# A Helical Minibinder for the Head Decoration Protein

A tyrosine on a strand near the C-terminus of the head decoration protein offered a binder two kinds of chemistry: an aromatic ring to lean against and a hydroxyl able to form hydrogen bonds. The rest of this target's site included a largely nonpolar helix face, further strand residues and nearby loops. All structures and binding changes described here were predicted by a computational model rather than observed.

Target sequence: MAATSAHQRTICDAITAAGVKITAHESDPGTTGAGLIATTPASFNTVWPAATDGSGGDAGYAVSQGSAGTLQGPAGKVVGWYGVWNGSTFLRGHALDQSITIGSNPVNFDITPKARYKGGQ

Starting binder sequence: DNHAKENLAKVNRVLKGSPKLQKAFDVAVDIAINMESEIDRDVLLTLQRYLSAELKKKGLDISVDQLVSVFDYIKQ

Predicted structure:
């Protein structure tokens, strides 16, 4: 079933409004937030802009790209996913486009979280 | 024992005082009625988890499974 662009943006805005807390994960967070990496700080809060109509690889979707945040990861971890939470309630996870392998020393890295929605899929 | 109609009435009482929760609920209902895909299902579950947690904070102890039943009742 198709949805209007305006309705897709409304749905995307509801998704982003549900939670702003972002965490880094070494394994698929699943439905529980599994694989949490002990970063410094432990999490950051993103700011979700109002959803817009996507282009390129996001053509046909409503998209909101949250503000990037910086976490410091411990040595020896591979950052492969991020999680989105409402306080202590896990909502969803998303694989990073590319994993970040942390070598022998802790490093700072950025996560830019993204939400999108397309009706009729 | 699942009392979906009664739970819907309880949910609606709590939502009256919370525009943000009311909007999330209304979007979730719309997705539930029109759901056609795995993407729609994942979005619906995300909103149901959010709603269950927020409703509990407001004194309504309703699980995600009970919310799923409420949404199934609405779809009839």
């Amino acid at each position: 079933m198709a949805a209007t662009s305006a309705h897709q943006r409304t749905i995307c805005d509801a998704i982003t409004a549900a939670g702003v807390k972002i965490t880094a994960h070494e394994s698929d967070p699943g439905t529980t937030g599994a694989g949490l990496i002990a970063t410094t700080p432990a999490s950051f809060n993103t700011v979700w802009p109002a959803a817009t109509d996507g282009s390129g690889g996001d053509a046909g979707y409503a998209v909101s790209q949250g503000s990037a945040g910086t976490l410091q990861g411990p040595a020896g971890k591979v950052v492969g996913w991020y999680g989105v939470w409402n306080g202590s309630t896990f909502l969803r996870g998303h694989a990073l486009d590319q994993s970040i392998t942390i070598g022998s020393n802790p490093v700072n890295f950025d996560i830019t979280p993204k939400a999108r929605y397309k009706g009729g899929q | 024992d699942n009392h979906a109609k009664e739970n819907l009435a309880k949910v609606n009482r709590v939502l009256k005082g919370s525009p943000k929760l009311q909007k999330a609920f209304d979007v979730a209902v719309d997705i539930a009625i029109n759901m056609e895909s795995e993407i729609d299902r994942d979005v619906l579950l995300t909103l149901q988890r959010y709603l269950s947690a927020e409703l509990k904070k407001k004194g309504l102890d309703i699980s995600v499974d009970q919310l799923v039943s409420v949404f199934d009742y609405i779809k009839q």

Each variant was made from the best design so far, called the reference, and compared with it.

## The starting interface

Binder helix 2 lay along the target helix. Its V27 and I31 covered target I11, with V27 also reaching A14, while its D30 and K20 formed hydrogen bonds to target H7 and the backbone of target A17, respectively.

Binder helix 3 spanned the site. At one end, its D40 and V43 met the tyrosine, target Y117. At the other, its R49, Y50, A53 and E54 engaged a patch that included target strand residues N86, T89 and L91.

## Binder helices 2 and 3

Relative to the starting design, I39L + L47R made the protein a far poorer predicted binder. In helix 3, I39 had rested against target Q121 and L47 against target A14, but the edited binder could not be placed reliably on the target. Burying a charged arginine against a nonpolar helix face was a plausible cause, although the effects of the two edits could not be separated. Neither was kept.

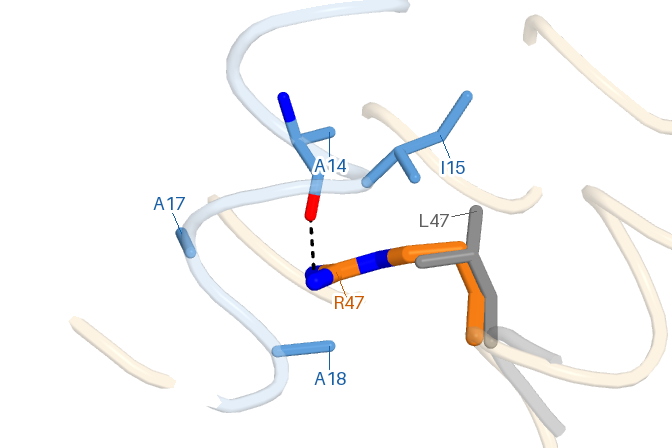
The L47R edit beside target A14, I15, A17 and A18, with the old side chain in gray, the new one in orange and target residues in blue. Dashes in these pictures mark polar contacts in a single prediction; the discussion ignores those that don't recur across predictions.

In the model, D40E appeared to leave the binder much worse at binding. The helix 3 aspartate had lain against target Y117 and formed a hydrogen bond with it, whereas the glutamate variant had no dependable bound arrangement. Glutamate keeps the charge and adds a methylene group, so the result suggested that reach and geometry mattered here. D40 stayed.

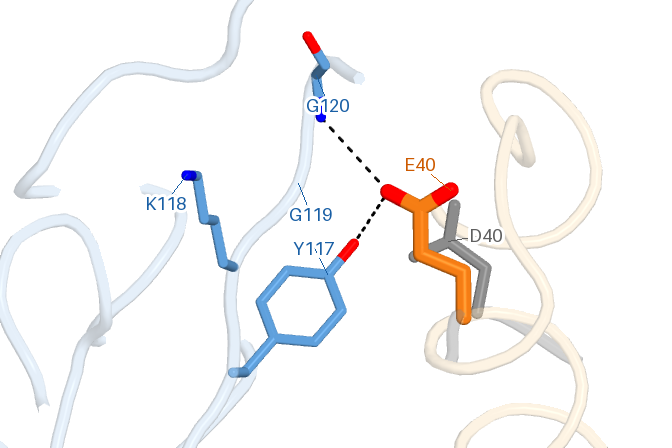
The D40E edit beside target Y117, K118, G119 and G120.

For the V29S variant, binding was expected to be stronger than the reference's. Neither valine nor serine at this helix 2 position made steady contact with the target, so the contacts did not explain the gain. The variant became the reference.

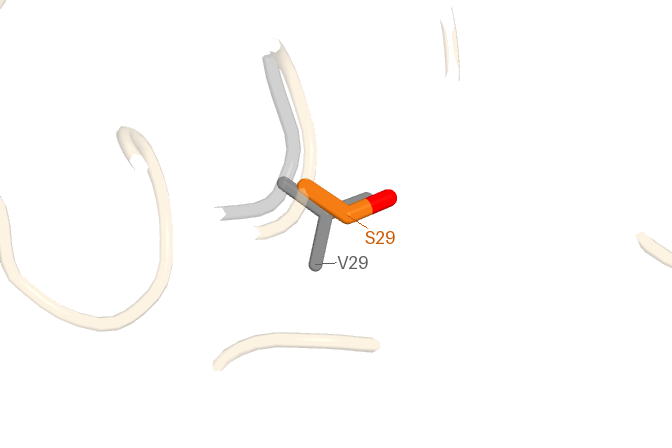
The V29S edit, with no target residue close enough to be drawn.

Relative to that new reference, V43A gave a better predicted binder and was also carried forward. Alanine in helix 3 still touched target I15 and Y117, as valine had. Elsewhere, binder I39 gained a contact with target Y61, and binder N34 lost its hold on target M1. The smaller side chain may have let the helix settle differently against the target, and alanine also favors helical structure more than β-branched valine does.

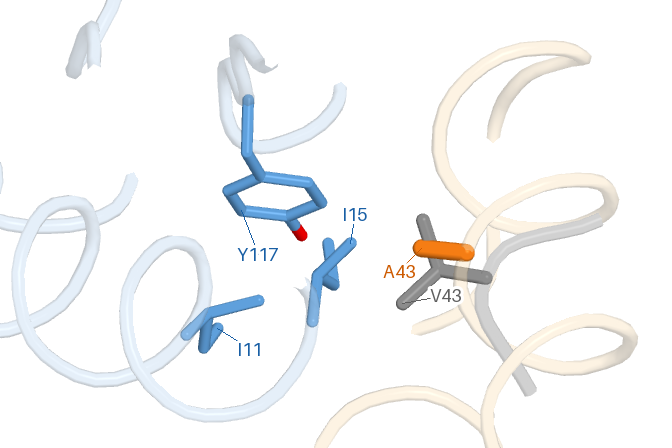
The V43A edit among target I11, I15 and Y117.

## Binder helix 1 and the contacts at target I11 and T89

In the model, R13N appeared to leave the binder no better or worse at binding. This helix 1 position had no lasting contact with the target before or after the edit, consistent with a charge that the interface did not use. The reference was unchanged.

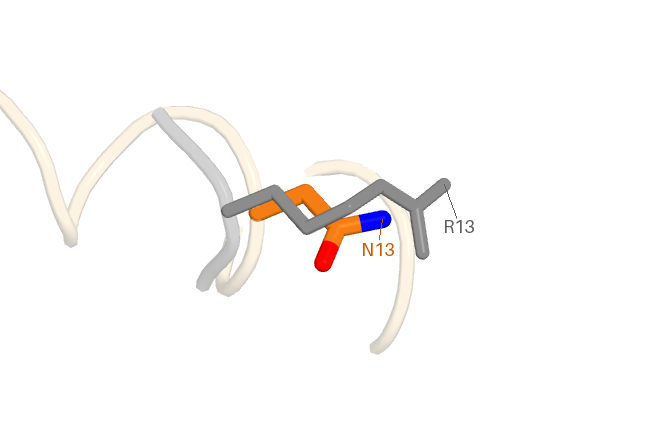
The R13N edit, with no target residue near enough to show.

For the I31W variant, binding was expected to be far weaker than the reference's. Isoleucine in helix 2 had made a nonpolar contact with target I11, and with tryptophan the model found no convincing placement. Both side chains are hydrophobic, so the likelier difficulty was fitting a broad, rigid indole into the space of an isoleucine. The edit was dropped.

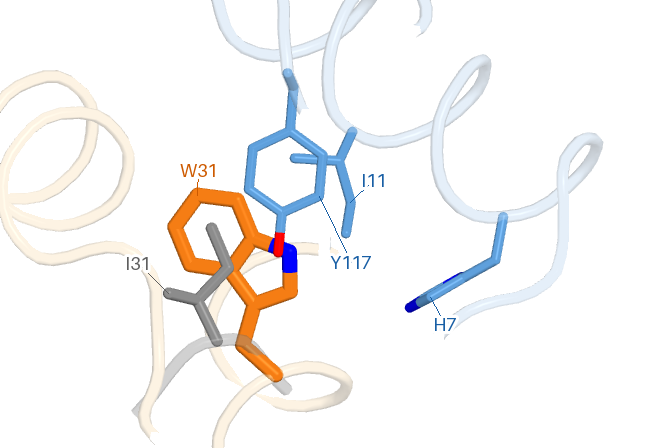
The I31W edit beside target H7, I11 and Y117.

Relative to the reference, H3N + A53S produced a roughly equivalent predicted binder and was not retained. Position 3, in helix 1, had no steady target contact in either form. In helix 3, serine preserved alanine's contact with target T89 and added a hydrogen bond to it. Such a bond need not bring a net gain, because both partners must give up interactions with water to form it.

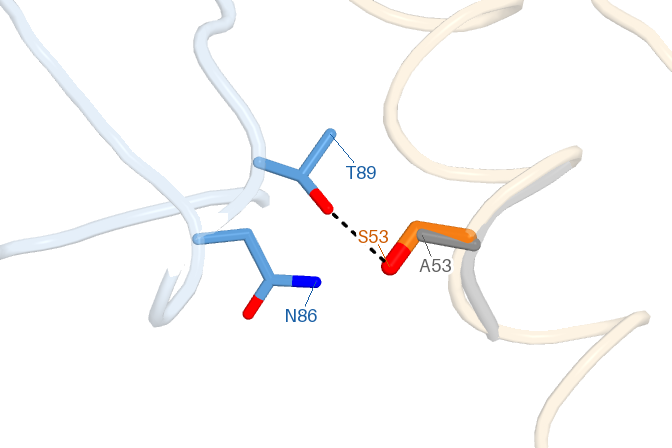
The A53S edit beside target N86 and T89.

## Binder helix 3 across the target's strands and helix

In the model, R49Y appeared to leave the binder much worse at binding, and it was set aside. Arginine had lain against target T31 and L91 and formed a hydrogen bond to the L91 backbone. Tyrosine only grazed target T31, T89, F90 and L91, and binder K20 lost both its contact and its hydrogen bond with target A17. A rigid ring apparently could not replace a long, flexible chain tipped with hydrogen-bond donors.

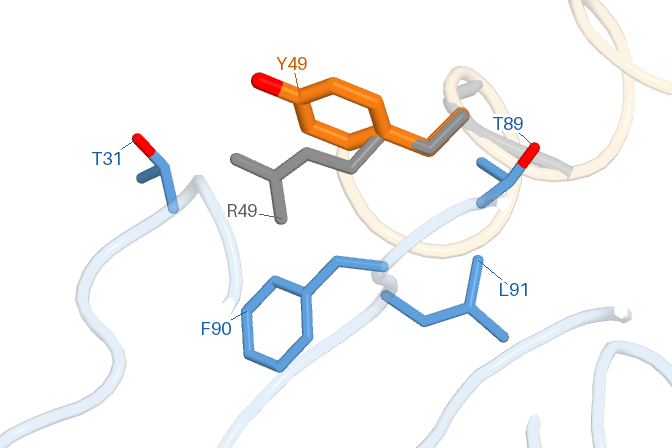
The R49Y edit beside target T31, T89, F90 and L91.

For the R49A variant, binding was expected to be far weaker than the reference's. Alanine made only glancing contact with target T89, F90 and L91, and the backbone hydrogen bond was gone. Since a small replacement and a bulky one both fared badly, the loss of arginine's own interactions was a better explanation than crowding. R49 was retained.

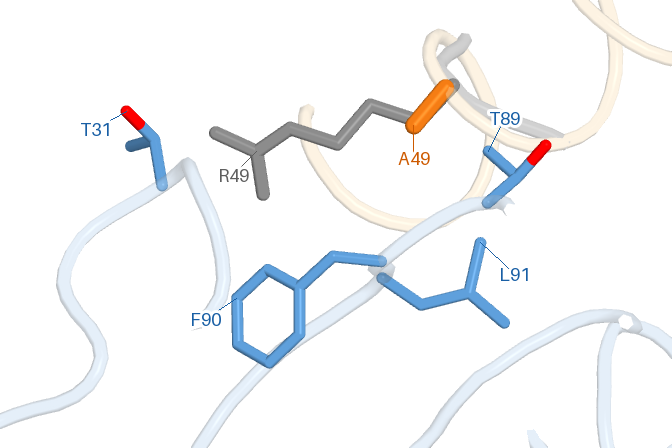
The R49A edit beside target T31, T89, F90 and L91.

Relative to the reference, D40L made the protein a far poorer predicted binder and was discarded. Aspartate had supplied a hydrogen bond to target Y117, and the leucine variant could not be positioned with confidence. Leucine branches at the same carbon as aspartate but has no polar tip. Together with D40E, this suggested that the position needed both a hydrogen-bonding group and a short reach.

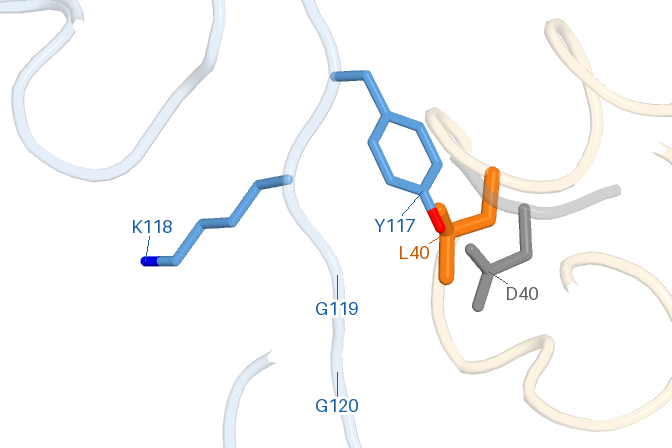
The D40L edit beside target Y117, K118, G119 and G120.

In the model, L47M appeared to leave the binder worse at binding. Methionine kept leucine's contact with target A14 and also reached target I15. However, binder A43 lost its own contact with I15, and binder K20 no longer touched or bonded to target A17. The longer side chain may have gained its contact by shifting other parts of the interface. Leucine stayed.

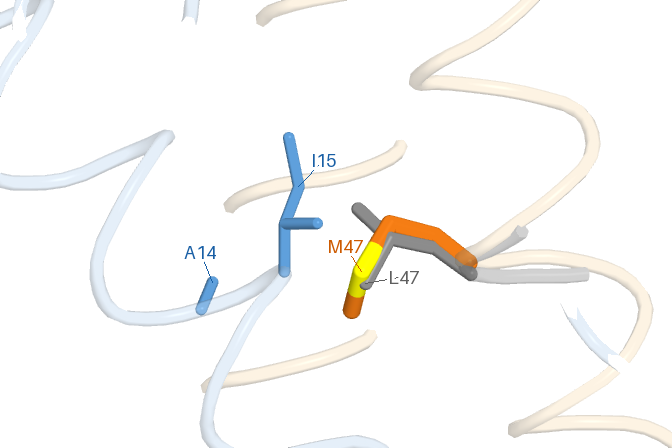
The L47M edit beside target A14 and I15.

For the Y50I variant, binding was expected to be far weaker than the reference's. Tyrosine had bridged A18 on the target helix and N86 on a target strand, whereas isoleucine yielded no trustworthy complex. The shorter, branched side chain probably could not span that gap as the flat ring had, and the edit was dropped.

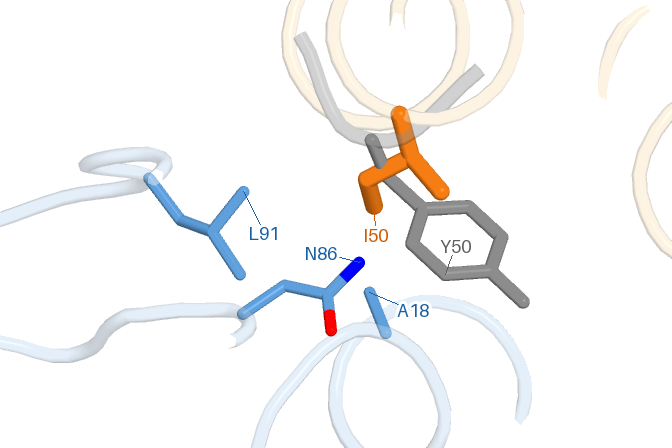
The Y50I edit among target A18, N86 and L91.

Relative to the reference, A53N gave a poorer predicted binder and was not kept. Like serine before it, asparagine maintained the contact with target T89 and added a hydrogen bond. This time, however, binder K20 lost its contact and backbone hydrogen bond with target A17. One reading was that position 53 accommodated small residues, while a larger one disturbed the seating of the binder.

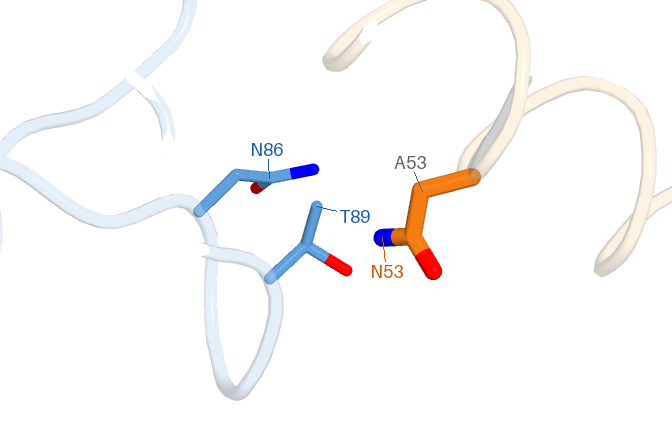
The A53N edit beside target N86 and T89.

In the model, N34W + D40L appeared to leave the binder much worse at binding. N34 in helix 2 had only brushed target M1, while D40 had held its hydrogen bond to target Y117. With both replaced, no reliable binding arrangement emerged. D40L had been very damaging alone, so this variant revealed little about tryptophan at position 34. Both edits were discarded.

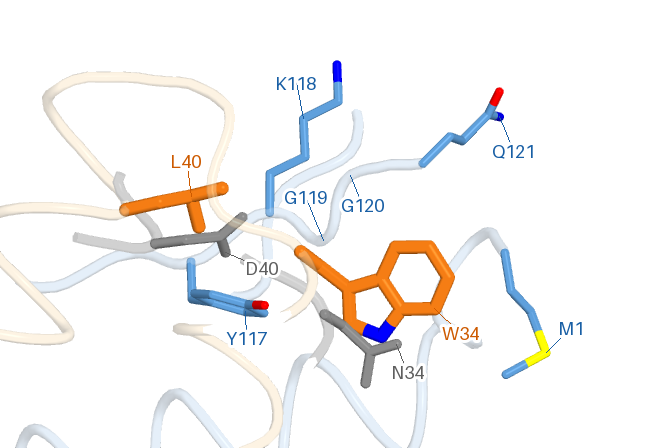
The N34W and D40L edits with target M1, Y117, K118, G119, G120 and Q121.

For the L47Y variant, binding was expected to be far weaker than the reference's. Leucine had sat against target A14, and the tyrosine variant had no well-defined position on the target. Alongside the milder loss with methionine, this suggested a confined nonpolar space that suited leucine's shape, a reading also compatible with the earlier variant containing L47R. The reference still carried only V29S + V43A.

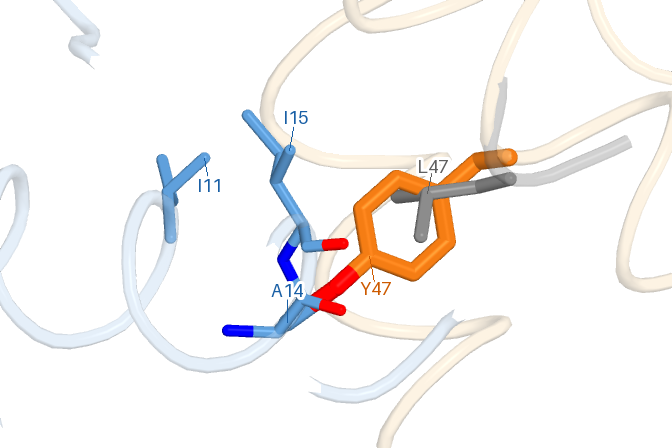
The L47Y edit beside target I11, A14 and I15.

## The binder's periphery and loops

Relative to the reference, R13N + K75A made the protein a better predicted binder, and both edits were carried forward. Neither position 13 in helix 1 nor position 75 in helix 4 made steady target contact before or after, so the contacts offered no explanation. Each edit removed a positive charge, which might have altered longer-range electrostatics. R13N alone had been about neutral, pointing to K75A or the combination, but K75A was never tested separately.

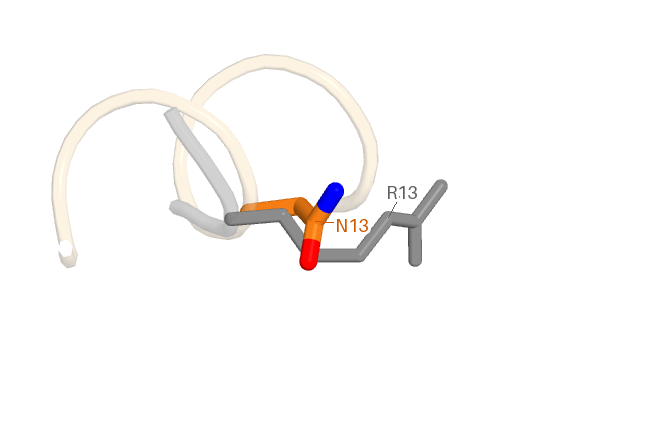
The R13N edit, with no target residue within drawing distance.

In the model, E36T appeared to leave binding about where it was. In the new reference, this loop glutamate touched target M1 and G120 and formed a hydrogen bond to the M1 backbone. Threonine merely skimmed target G120 and Q121, and a contact between binder T46 and target R92 also disappeared. Chain ends are often mobile, which may explain why contacts with the target's termini counted for little. The edit was not adopted.

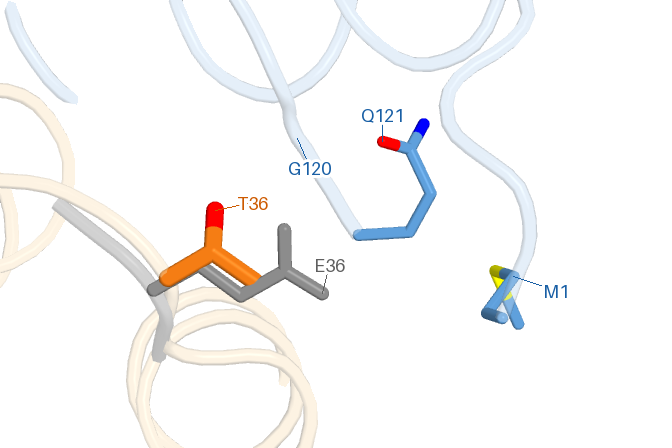
The E36T edit beside target M1, G120 and Q121.

For the K20W + E36W variant, binding was expected to be far weaker than the reference's. Binder K20 in helix 2 had by then only a faint contact with target A17, and tryptophan rested against it more fully. At position 36, tryptophan exchanged glutamate's interactions for contacts with target A3, H7 and G119. Binder D40 gained close contact with target Y117, while binder T46 lost target R92. The new contacts did not explain so large a loss, and neither edit could be blamed alone. Both were dropped.

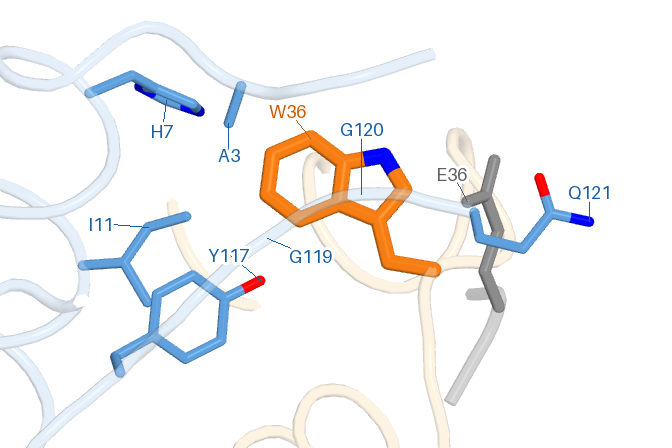
The E36W edit among target A3, H7, I11, Y117, G119, G120 and Q121.

Relative to the reference, Q48A + I62L gave a better predicted binder, which became the new reference. Neither position 48 in helix 3 nor loop position 62 steadily touched the target in either form. Elsewhere, binder E36 gained a contact with target Q121, and binder T46 lost its contact with target R92. An indirect effect on the binder's shape was possible, but the gain could not be assigned to either edit.

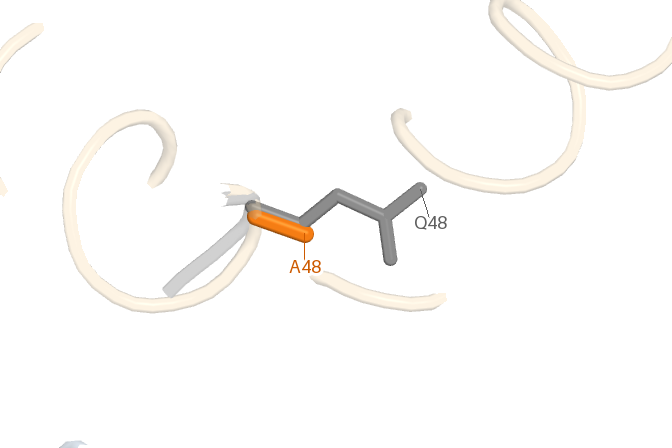
The Q48A edit, with no target residue close enough to appear.

## The whole complex

That last variant was the best overall. It carried R13N + V29S + V43A + Q48A + I62L + K75A, had a confidently modelled interface, and was predicted to bind far better than the starting design.

Final binder sequence: DNHAKENLAKVNNVLKGSPKLQKAFDVASDIAINMESEIDRDALLTLARYLSAELKKKGLDLSVDQLVSVFDYIAQ

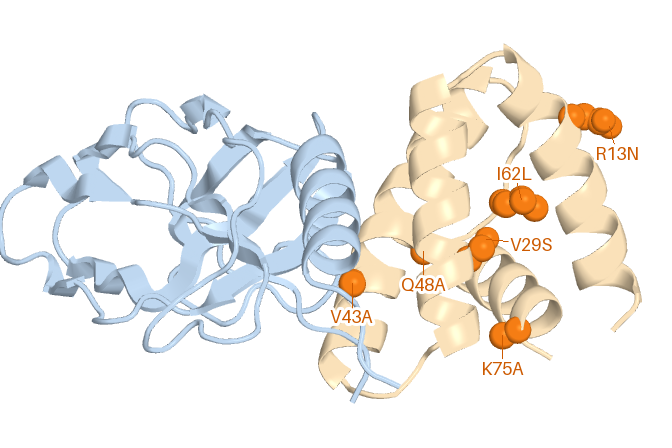
The whole final complex, with the target in pale blue, the binder in pale orange and side chains that differ from the start as orange spheres.

## What the target wanted from a binder

The predictions favored an interface carried chiefly by binder helix 3. It needed a short aspartate at position 40 to bond with target Y117, an arginine at 49 to reach target T31 and the L91 backbone, and a tyrosine at 50 to span target A18 and N86. Small residues suited binder positions 43 and 53, facing target Y117 and T89. Leucine was the best residue tried at 47, although its contact with target A14 was not among the steady ones in the final complex. On helix 2, isoleucine at 31 suited target I11. Binder V27, D30 and E54 also kept their starting contacts in the final design, but no variant tested them.

Of the retained edits, only V43A directly touched the target, so the predictions favored preserving most of the interface while varying the positions around it. They disfavored large aromatics at binder positions 31 and 47, paired tryptophans at 20 and 36, a longer or nonpolar residue at 40, asparagine at 53, and every replacement tried for R49 or Y50.